Biochemist: An aspartate sits among the hydrophobic side chains of one helix on our target, an acyl carrier protein from Bacteroidota. How does the nanobody meet it?

The target sequence is: MNEERYHQLRDIIQIYLPEDVSVTDISKESHFTNELNINSAHLVDIVLDVEDAFDIMLENEDMEQMQTVGDALDIIETKLAKK

The starting nanobody is: QVQLVESGGGLVQPGGSLRLSCAASGFTFSGDEIRAMGWFRQAPGQGLEAVAAIRLRSGYTYYADSVKGRFTISRDNSKNTLYLQMNSLRAEDTAVYYCAAVAPRGRLFRGDPDYWGQGTLVTVSS

Structure prediction before any mutation:
């Protein structure tokens, strides 16, 4: 179950990776901007993609905590549990 | 029907300040019809450049590196209006500034925004 959600999240993130970063470089410890080199503007769009894919709503406090892929996954699982 | 109307542009000296407004109608910022809004600009003879964005629900903001520390995006839900406070203006900031918005499933930067204003001209010149 958690693996399925991780794969969905990874598929979203893959869309925004620069050409020199492979989807195989993604791990739960990966920092979106510092390690995956994702354009910080695209973080706005990633959040929108996540909300659509999981049918959840992210709050400002969630966004402030979302530094790594693992952070994002934890937030997603927390929001889904409260549904 | 979503409408976005920019105002507040004009002529200003380098080092000066302006505040742009984008009055929105056809939706409320507290609703779910529009998820994110942003400011874009187009200098004469140049392509469209993303300047700043805000996710309406969370208040999360983005700024282009060229404007970080000088520009502030904000909104006032009670007035249904988006703002761009522009400080320490430079000649390079001269452009037509556009307000834009995205509905669910839309993308602000990866794709085209769903809704656009008509633009307001900012000229920075001594």

Structural biologist: All structures and binding effects here are model predictions, so experiments might show otherwise. Numbering runs sequentially along each chain, not by an antibody scheme. That aspartate is target D45, which hydrogen-bonds to the backbone of binder L108, F109 and R110 in CDR3. Binder arginines pair with the target's nearby D49, E51 and D52, while CDR2 covers a patch around target V44 and M63.

Biochemist: For the first step, does binding rise after the binder mutations Y60K and F109N?

Structural biologist: No, it is predicted to fall. In CDR2, Y60 lies against target V44 and M63, while F109 covers target A41 and V44. With polar groups replacing both rings, no reliable pose emerges, plausibly because hydrophobic contact is lost.

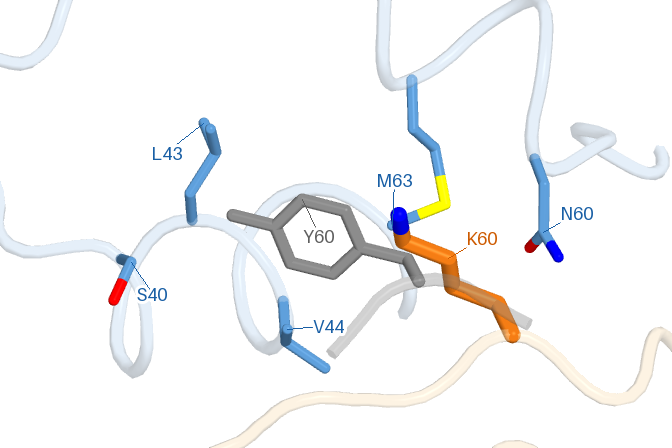
Y60K is shown near target V44 and M63, with the old side chain gray, the new one orange and target residues blue. Dashes in these pictures mark polar contacts in a single prediction; only those that persist from model to model count as bonds in the text.

Biochemist: How would you describe the impact of R105M with G106Y?

Structural biologist: Negligible, most likely. In CDR3, methionine keeps the backbone hydrogen bond to target D52 and adds some packing there. Tyrosine, like the glycine before it, only grazes target L48. Neither mutation is kept.

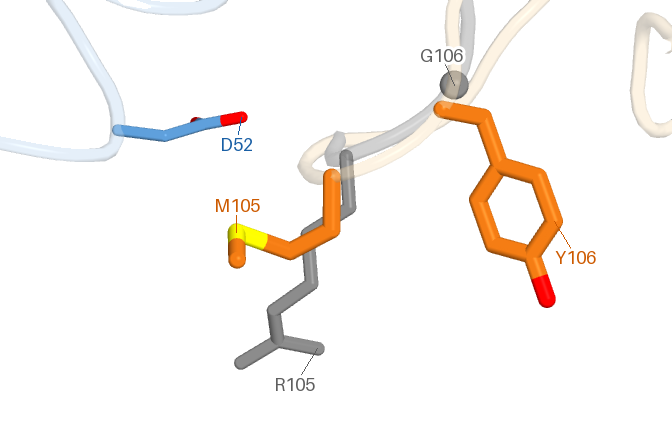
R105M and G106Y are shown beside target D52.

Biochemist: What happens to binding if we go with Y60R and F109L?

Structural biologist: It is expected to weaken. Both aromatic rings that meet target V44 are replaced, and the binder cannot be placed with confidence. A charge at position 60 may suit that greasy patch poorly.

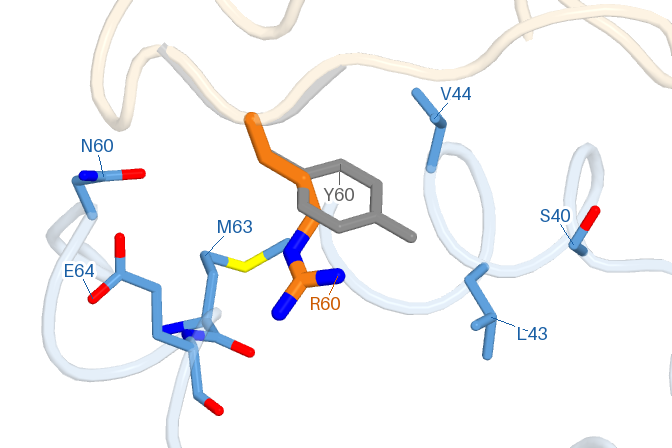
Y60R is laid onto the earlier pose, near target V44, N60 and M63.

Biochemist: Verdict on Y62K with R107Y?

Structural biologist: Detrimental, by prediction. Binder Y62 in CDR2 rests on target S40 and A41, and R107 in CDR3 forms salt bridges with target D49 and D52. The variant has no dependable pose. Tyrosine cannot replace that charge pairing, though either mutation could be responsible.

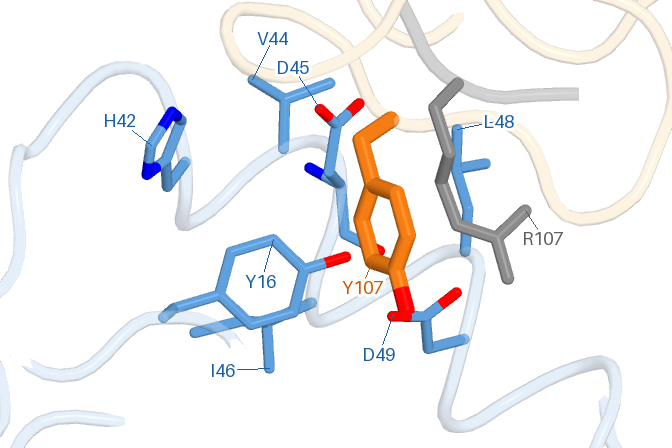
R107Y is laid onto the earlier pose, near target D45 and D49.

Biochemist: Relative to the running best, would R57Q with F109L raise or lower binding?

Structural biologist: Neither; predicted binding stays about level. Glutamine in CDR2 keeps the arginine's contact with target M57. Leucine touches target A41 and H42 instead of A41 and V44, and retains the backbone bond to D45. A smaller hydrophobic residue seems tolerable in this pairing, but the start remains the running best.

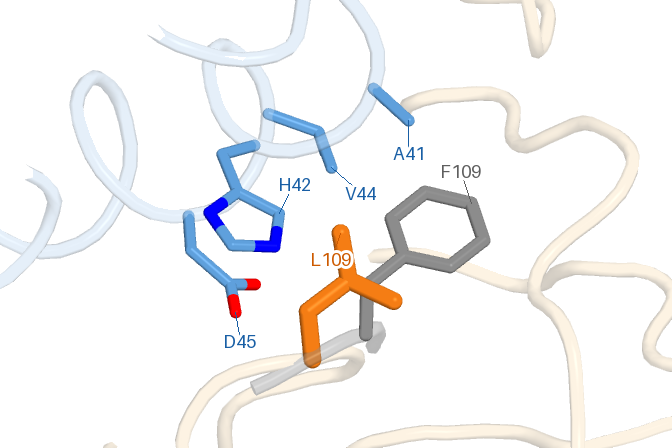
F109L is shown with target A41, H42, V44 and D45.

Biochemist: Does L108I with F109L reduce the binder's hold?

Structural biologist: Yes, the modelled hold is reduced. Both original residues bond to target D45 through their backbone, and the variant finds no convincing placement. Since F109L is tolerated alongside R57Q, I suspect the beta-branched isoleucine disturbs the loop.

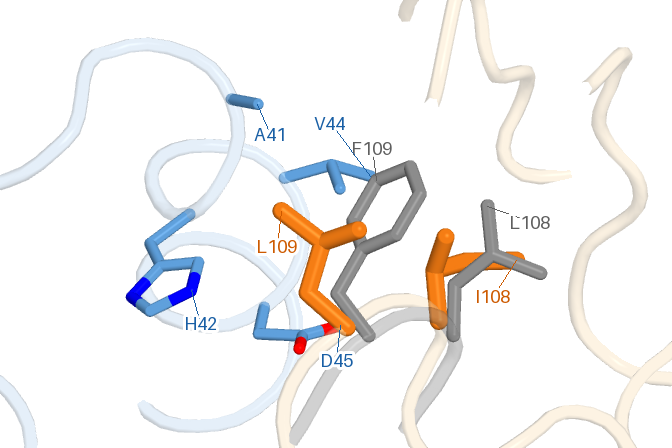
F109L and L108I are shown near target V44 and D45.

Biochemist: Does binding rise after R35Y and L108G?

Structural biologist: No, computed binding falls. R35 in CDR1 lies on target L48, bonds to its backbone and pairs with E51 and D52. Tyrosine removes that charge, and glycine may loosen the loop at target D45, but the new pose is too uncertain to tell.

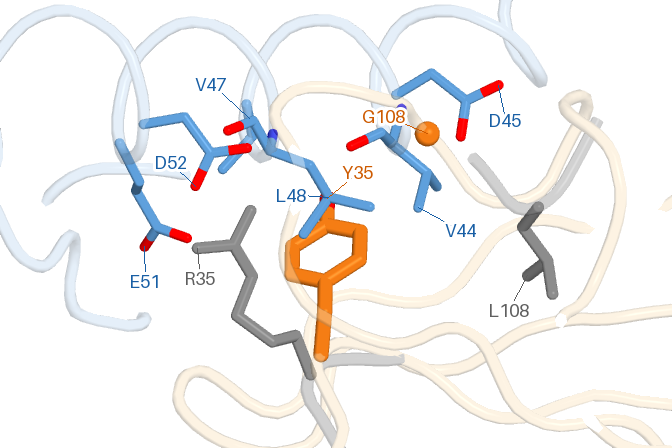
R35Y and L108G are laid onto the earlier pose, near target D45, L48, E51 and D52.

Biochemist: What is the impact of R35Y paired with F109L?

Structural biologist: Negative, most likely, with no trustworthy pose predicted. The binder gives up both its CDR1 salt bridges and its ring against target A41 and V44. Tyrosine may be a poor substitute beside the target's acidic residues.

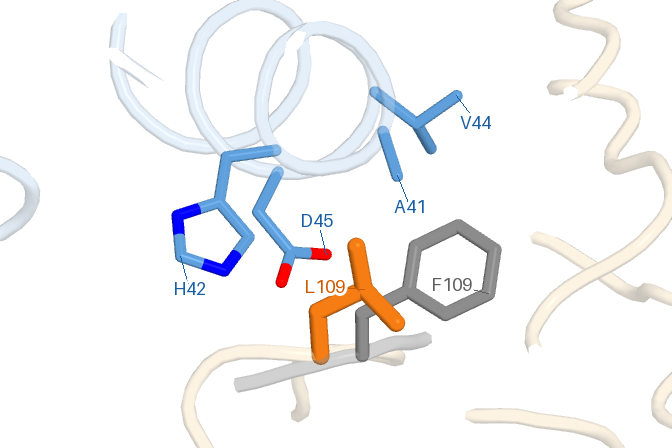
F109L is shown beside target A41 and V44.

Biochemist: What happens with D32Y and S58K?

Structural biologist: Nothing really; predicted binding is roughly unchanged. Position 32 in CDR1 makes no steady contact either way. In CDR2, S58 touches target N60, whereas lysine only brushes M57, L58 and E59. Other contacts come and go, and the pair is not kept.

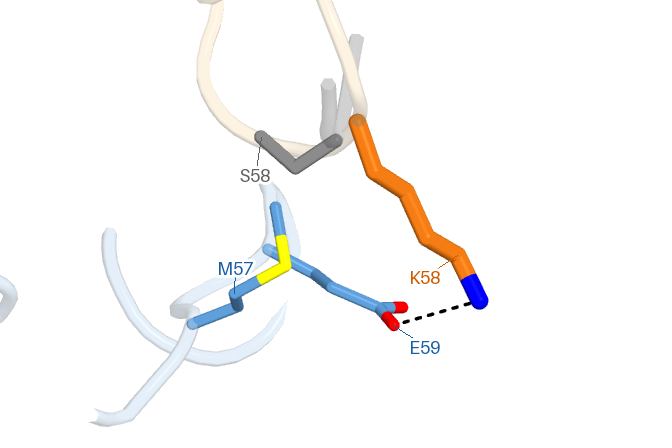
S58K is shown near target M57 and E59, with the old binder laid onto the new pose.

Biochemist: Your verdict on Y60L with R110G?

Structural biologist: Neutral in the model, so the running best stands. The pose shifts, with leucine leaving target V44, keeping M63 and reaching V47, L58, E59 and N60. Glycine loses the arginine's packing against target I15 and Y16 but preserves the backbone bond to D45. Gains and losses may cancel.

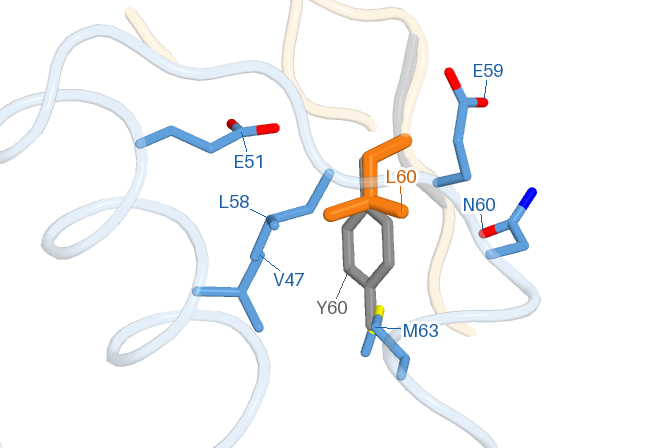
Y60L is shown near target V47, L58 and M63, with the old binder laid onto the new pose.

Biochemist: Would G106L with F109R be expected to raise or lower binding?

Structural biologist: Lower it, most likely. Binder G106 hardly reaches target L48, while F109 sits on target A41 and V44. No clear pose remains, perhaps because arginine brings charge onto that nonpolar surface, or because leucine restricts the loop.

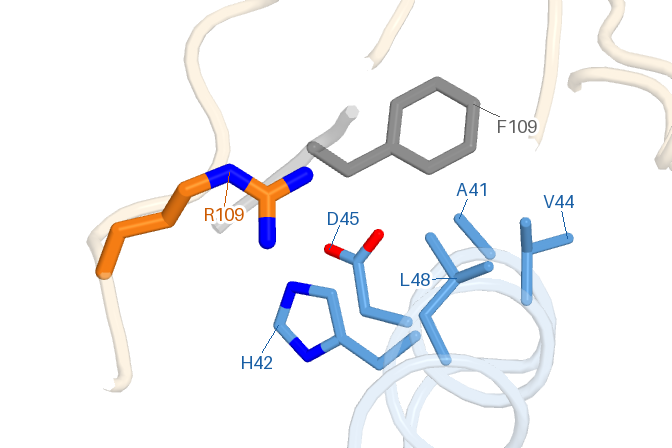
F109R is laid onto the earlier pose, near target A41, V44 and D45.

Biochemist: Do Y60S and F109H loosen the hold?

Structural biologist: Yes, the predicted hold is weaker, and the binder's placement becomes uncertain. Serine is much smaller than the tyrosine on target V44 and M63, and histidine is more polar than the phenylalanine on A41 and V44. Reduced hydrophobic cover is again a reasonable inference.

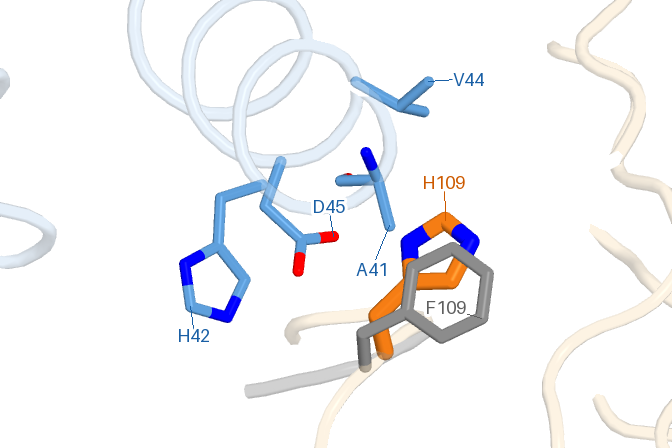
F109H is shown with target A41, H42, V44 and D45.

Biochemist: Does binding rise after Y62L and R110A?

Structural biologist: Yes, it is predicted to rise, and this becomes the running best. Position 62 trades target S40 and A41 for L43 and V44, a plausible hydrophobic match for leucine. Alanine loses target I15 but keeps Y16 and the backbone bond to D45. Binder A53 also gains contact with target V44. Neither mutation can take the credit alone.

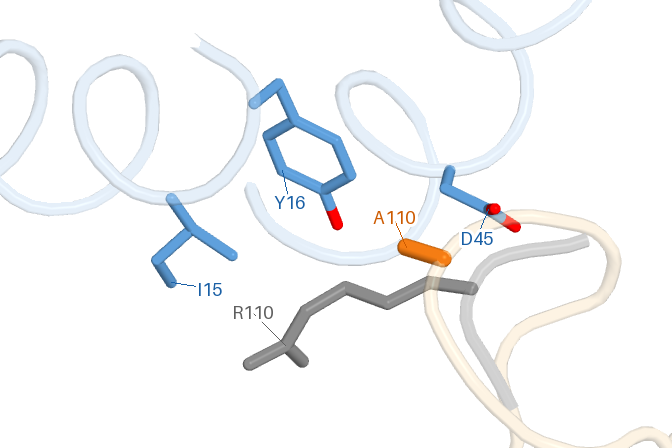
R110A is shown with target I15, Y16 and D45.

Biochemist: How would you describe the impact of L108G and A110G on that design?

Structural biologist: Strongly negative, most likely. Both positions offer their backbone to target D45, and with glycines the model settles on no reliable pose. Glycine at 110 is tolerated alongside Y60L, so losing L108, or making both positions flexible at once, may be the trouble.

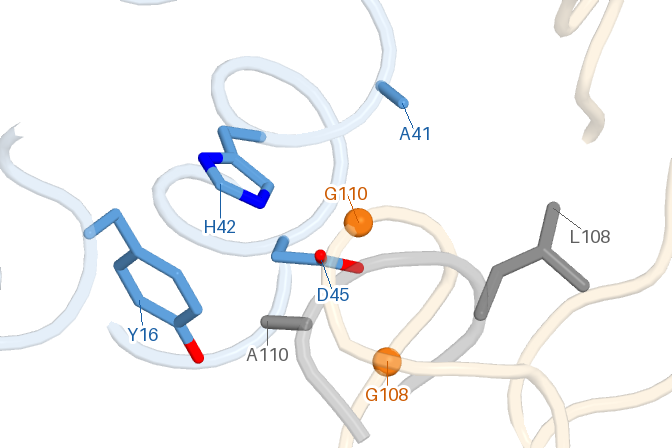
A110G and L108G are shown near target Y16, H42 and D45.

Biochemist: What happens if R35Y and F109L go into this running best?

Structural biologist: Predicted binding gets much weaker. Here R35 contacts target L48 and pairs with D52, while F109 touches target A41, H42 and V44. As on the starting design, the pair leaves no credible pose, so the retained mutations apparently cannot compensate.

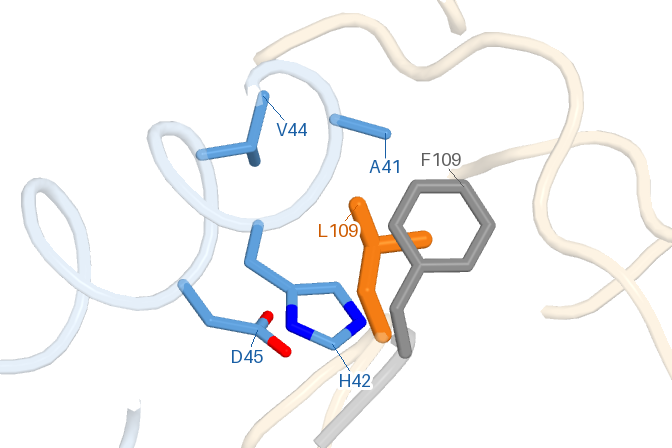
F109L is shown near target A41, H42 and V44.

Biochemist: Verdict on R35Q with R55A?

Structural biologist: Highly beneficial, by prediction, and both carry forward. Glutamine stays against target L48 but loses the salt bridge to D52. In CDR2, R55 pairs with target E51, bonds to the L58 backbone and touches V47 and M63, whereas alanine merely skims L48 and E51. Yet binder S58 now bonds to target E51, binder R57 pairs with target D55, and binder Y60 regains target V44. Removing a bulky arginine may let CDR2 settle more closely, though the two mutations are not separated.

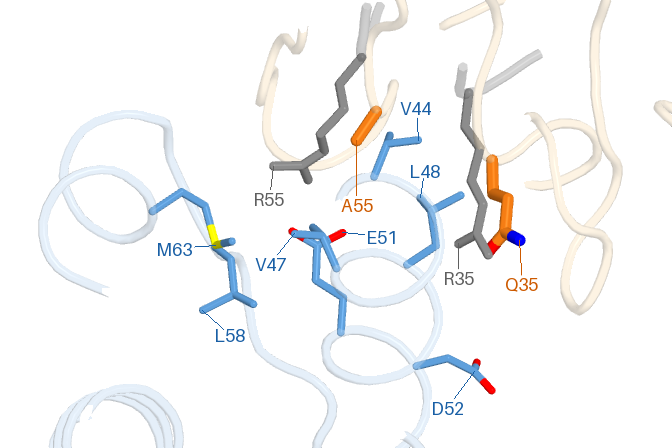
R55A and R35Q are shown with target V47, L48, E51 and D52.

Biochemist: Would R105N with L108Y raise or lower binding from there?

Structural biologist: Lower it sharply, the model suggests. R105 only just reaches target D52, and L108 bonds to target D45 through its backbone. The variant's pose is unresolved, and those contacts alone do not explain so large a loss.

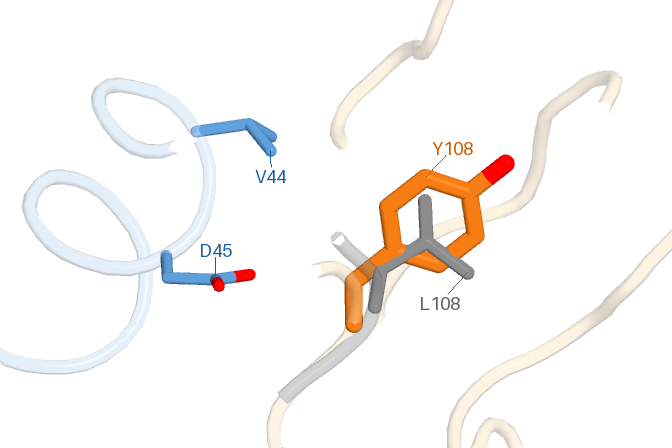
L108Y is shown beside target V44 and D45.

Biochemist: Does Q35R with A110Y reduce the hold?

Structural biologist: No, the predicted hold becomes firmer, giving a new running best. The restored arginine keeps target L48, bonds to its backbone and forms salt bridges with D49 and D52. Tyrosine retains alanine's contacts with target Y16, H42 and D45, and also lies against I15 and bonds to its backbone. Charge pairing and fuller packing may both contribute.

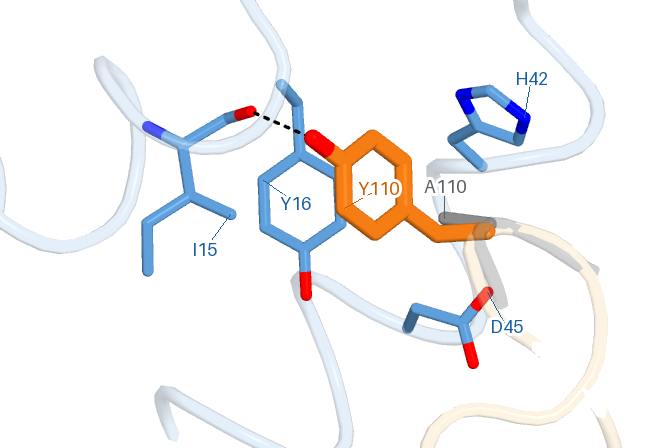
A110Y is shown with target I15, Y16, H42 and D45.

Biochemist: Does binding rise after R35L and L108R?

Structural biologist: No, it is computed to fall steeply, with no secure placement. Leucine cannot reproduce the salt bridges to target D49 and D52, and arginine at 108 may distort the backbone that meets target D45.

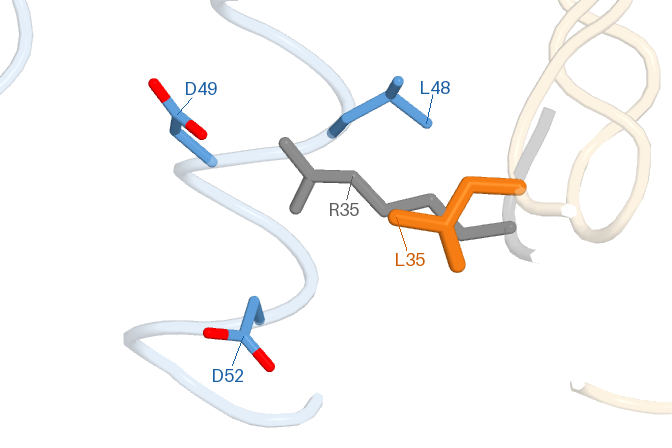
R35L is shown with target L48, D49 and D52.

Biochemist: Which design comes out best overall?

Structural biologist: The one carrying R55A, Y62L and R110Y relative to the start, with R35 restored. It is predicted to bind far better than the starting nanobody, with a confidently modelled interface.

Its sequence is: QVQLVESGGGLVQPGGSLRLSCAASGFTFSGDEIRAMGWFRQAPGQGLEAVAAIALRSGYTLYADSVKGRFTISRDNSKNTLYLQMNSLRAEDTAVYYCAAVAPRGRLFYGDPDYWGQGTLVTVSS

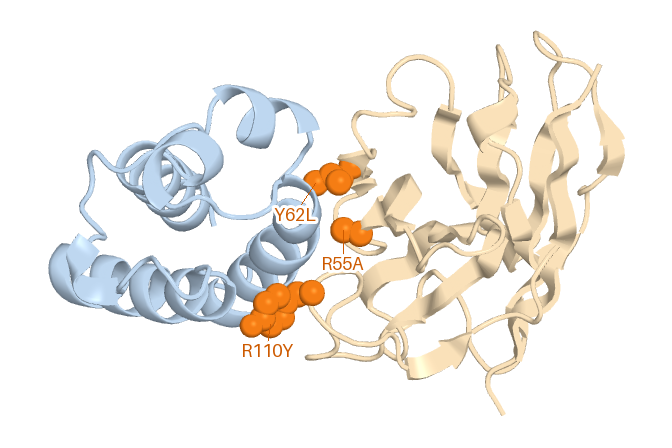
The whole final complex is shown with the target pale blue, the binder pale orange and side chains that differ from the start as orange spheres.

Biochemist: So what does this target want from a binder?

Structural biologist: The predictions favor a CDR3 backbone at positions 108 to 110 that grips target D45, surrounded by hydrophobic contact. Binder Y60, L62 and F109 cover the patch around target V44, and binder Y110 reaches target I15 and Y16, although position 110 accepts smaller residues too.

They also favor selectively placed positive charge: binder R35 by target D49 and D52, R107 by target D49, and R57 by target D55. At binder position 55, a small side chain appears preferable, perhaps leaving target E51 available to binder S58.

They argue against making positions 60 and 109 polar or charged together, putting tyrosine or leucine at 35, or replacing L108. Every variant that changes that leucine is predicted to bind worse, although each carries a second mutation, so the case against any single substitution remains an inference.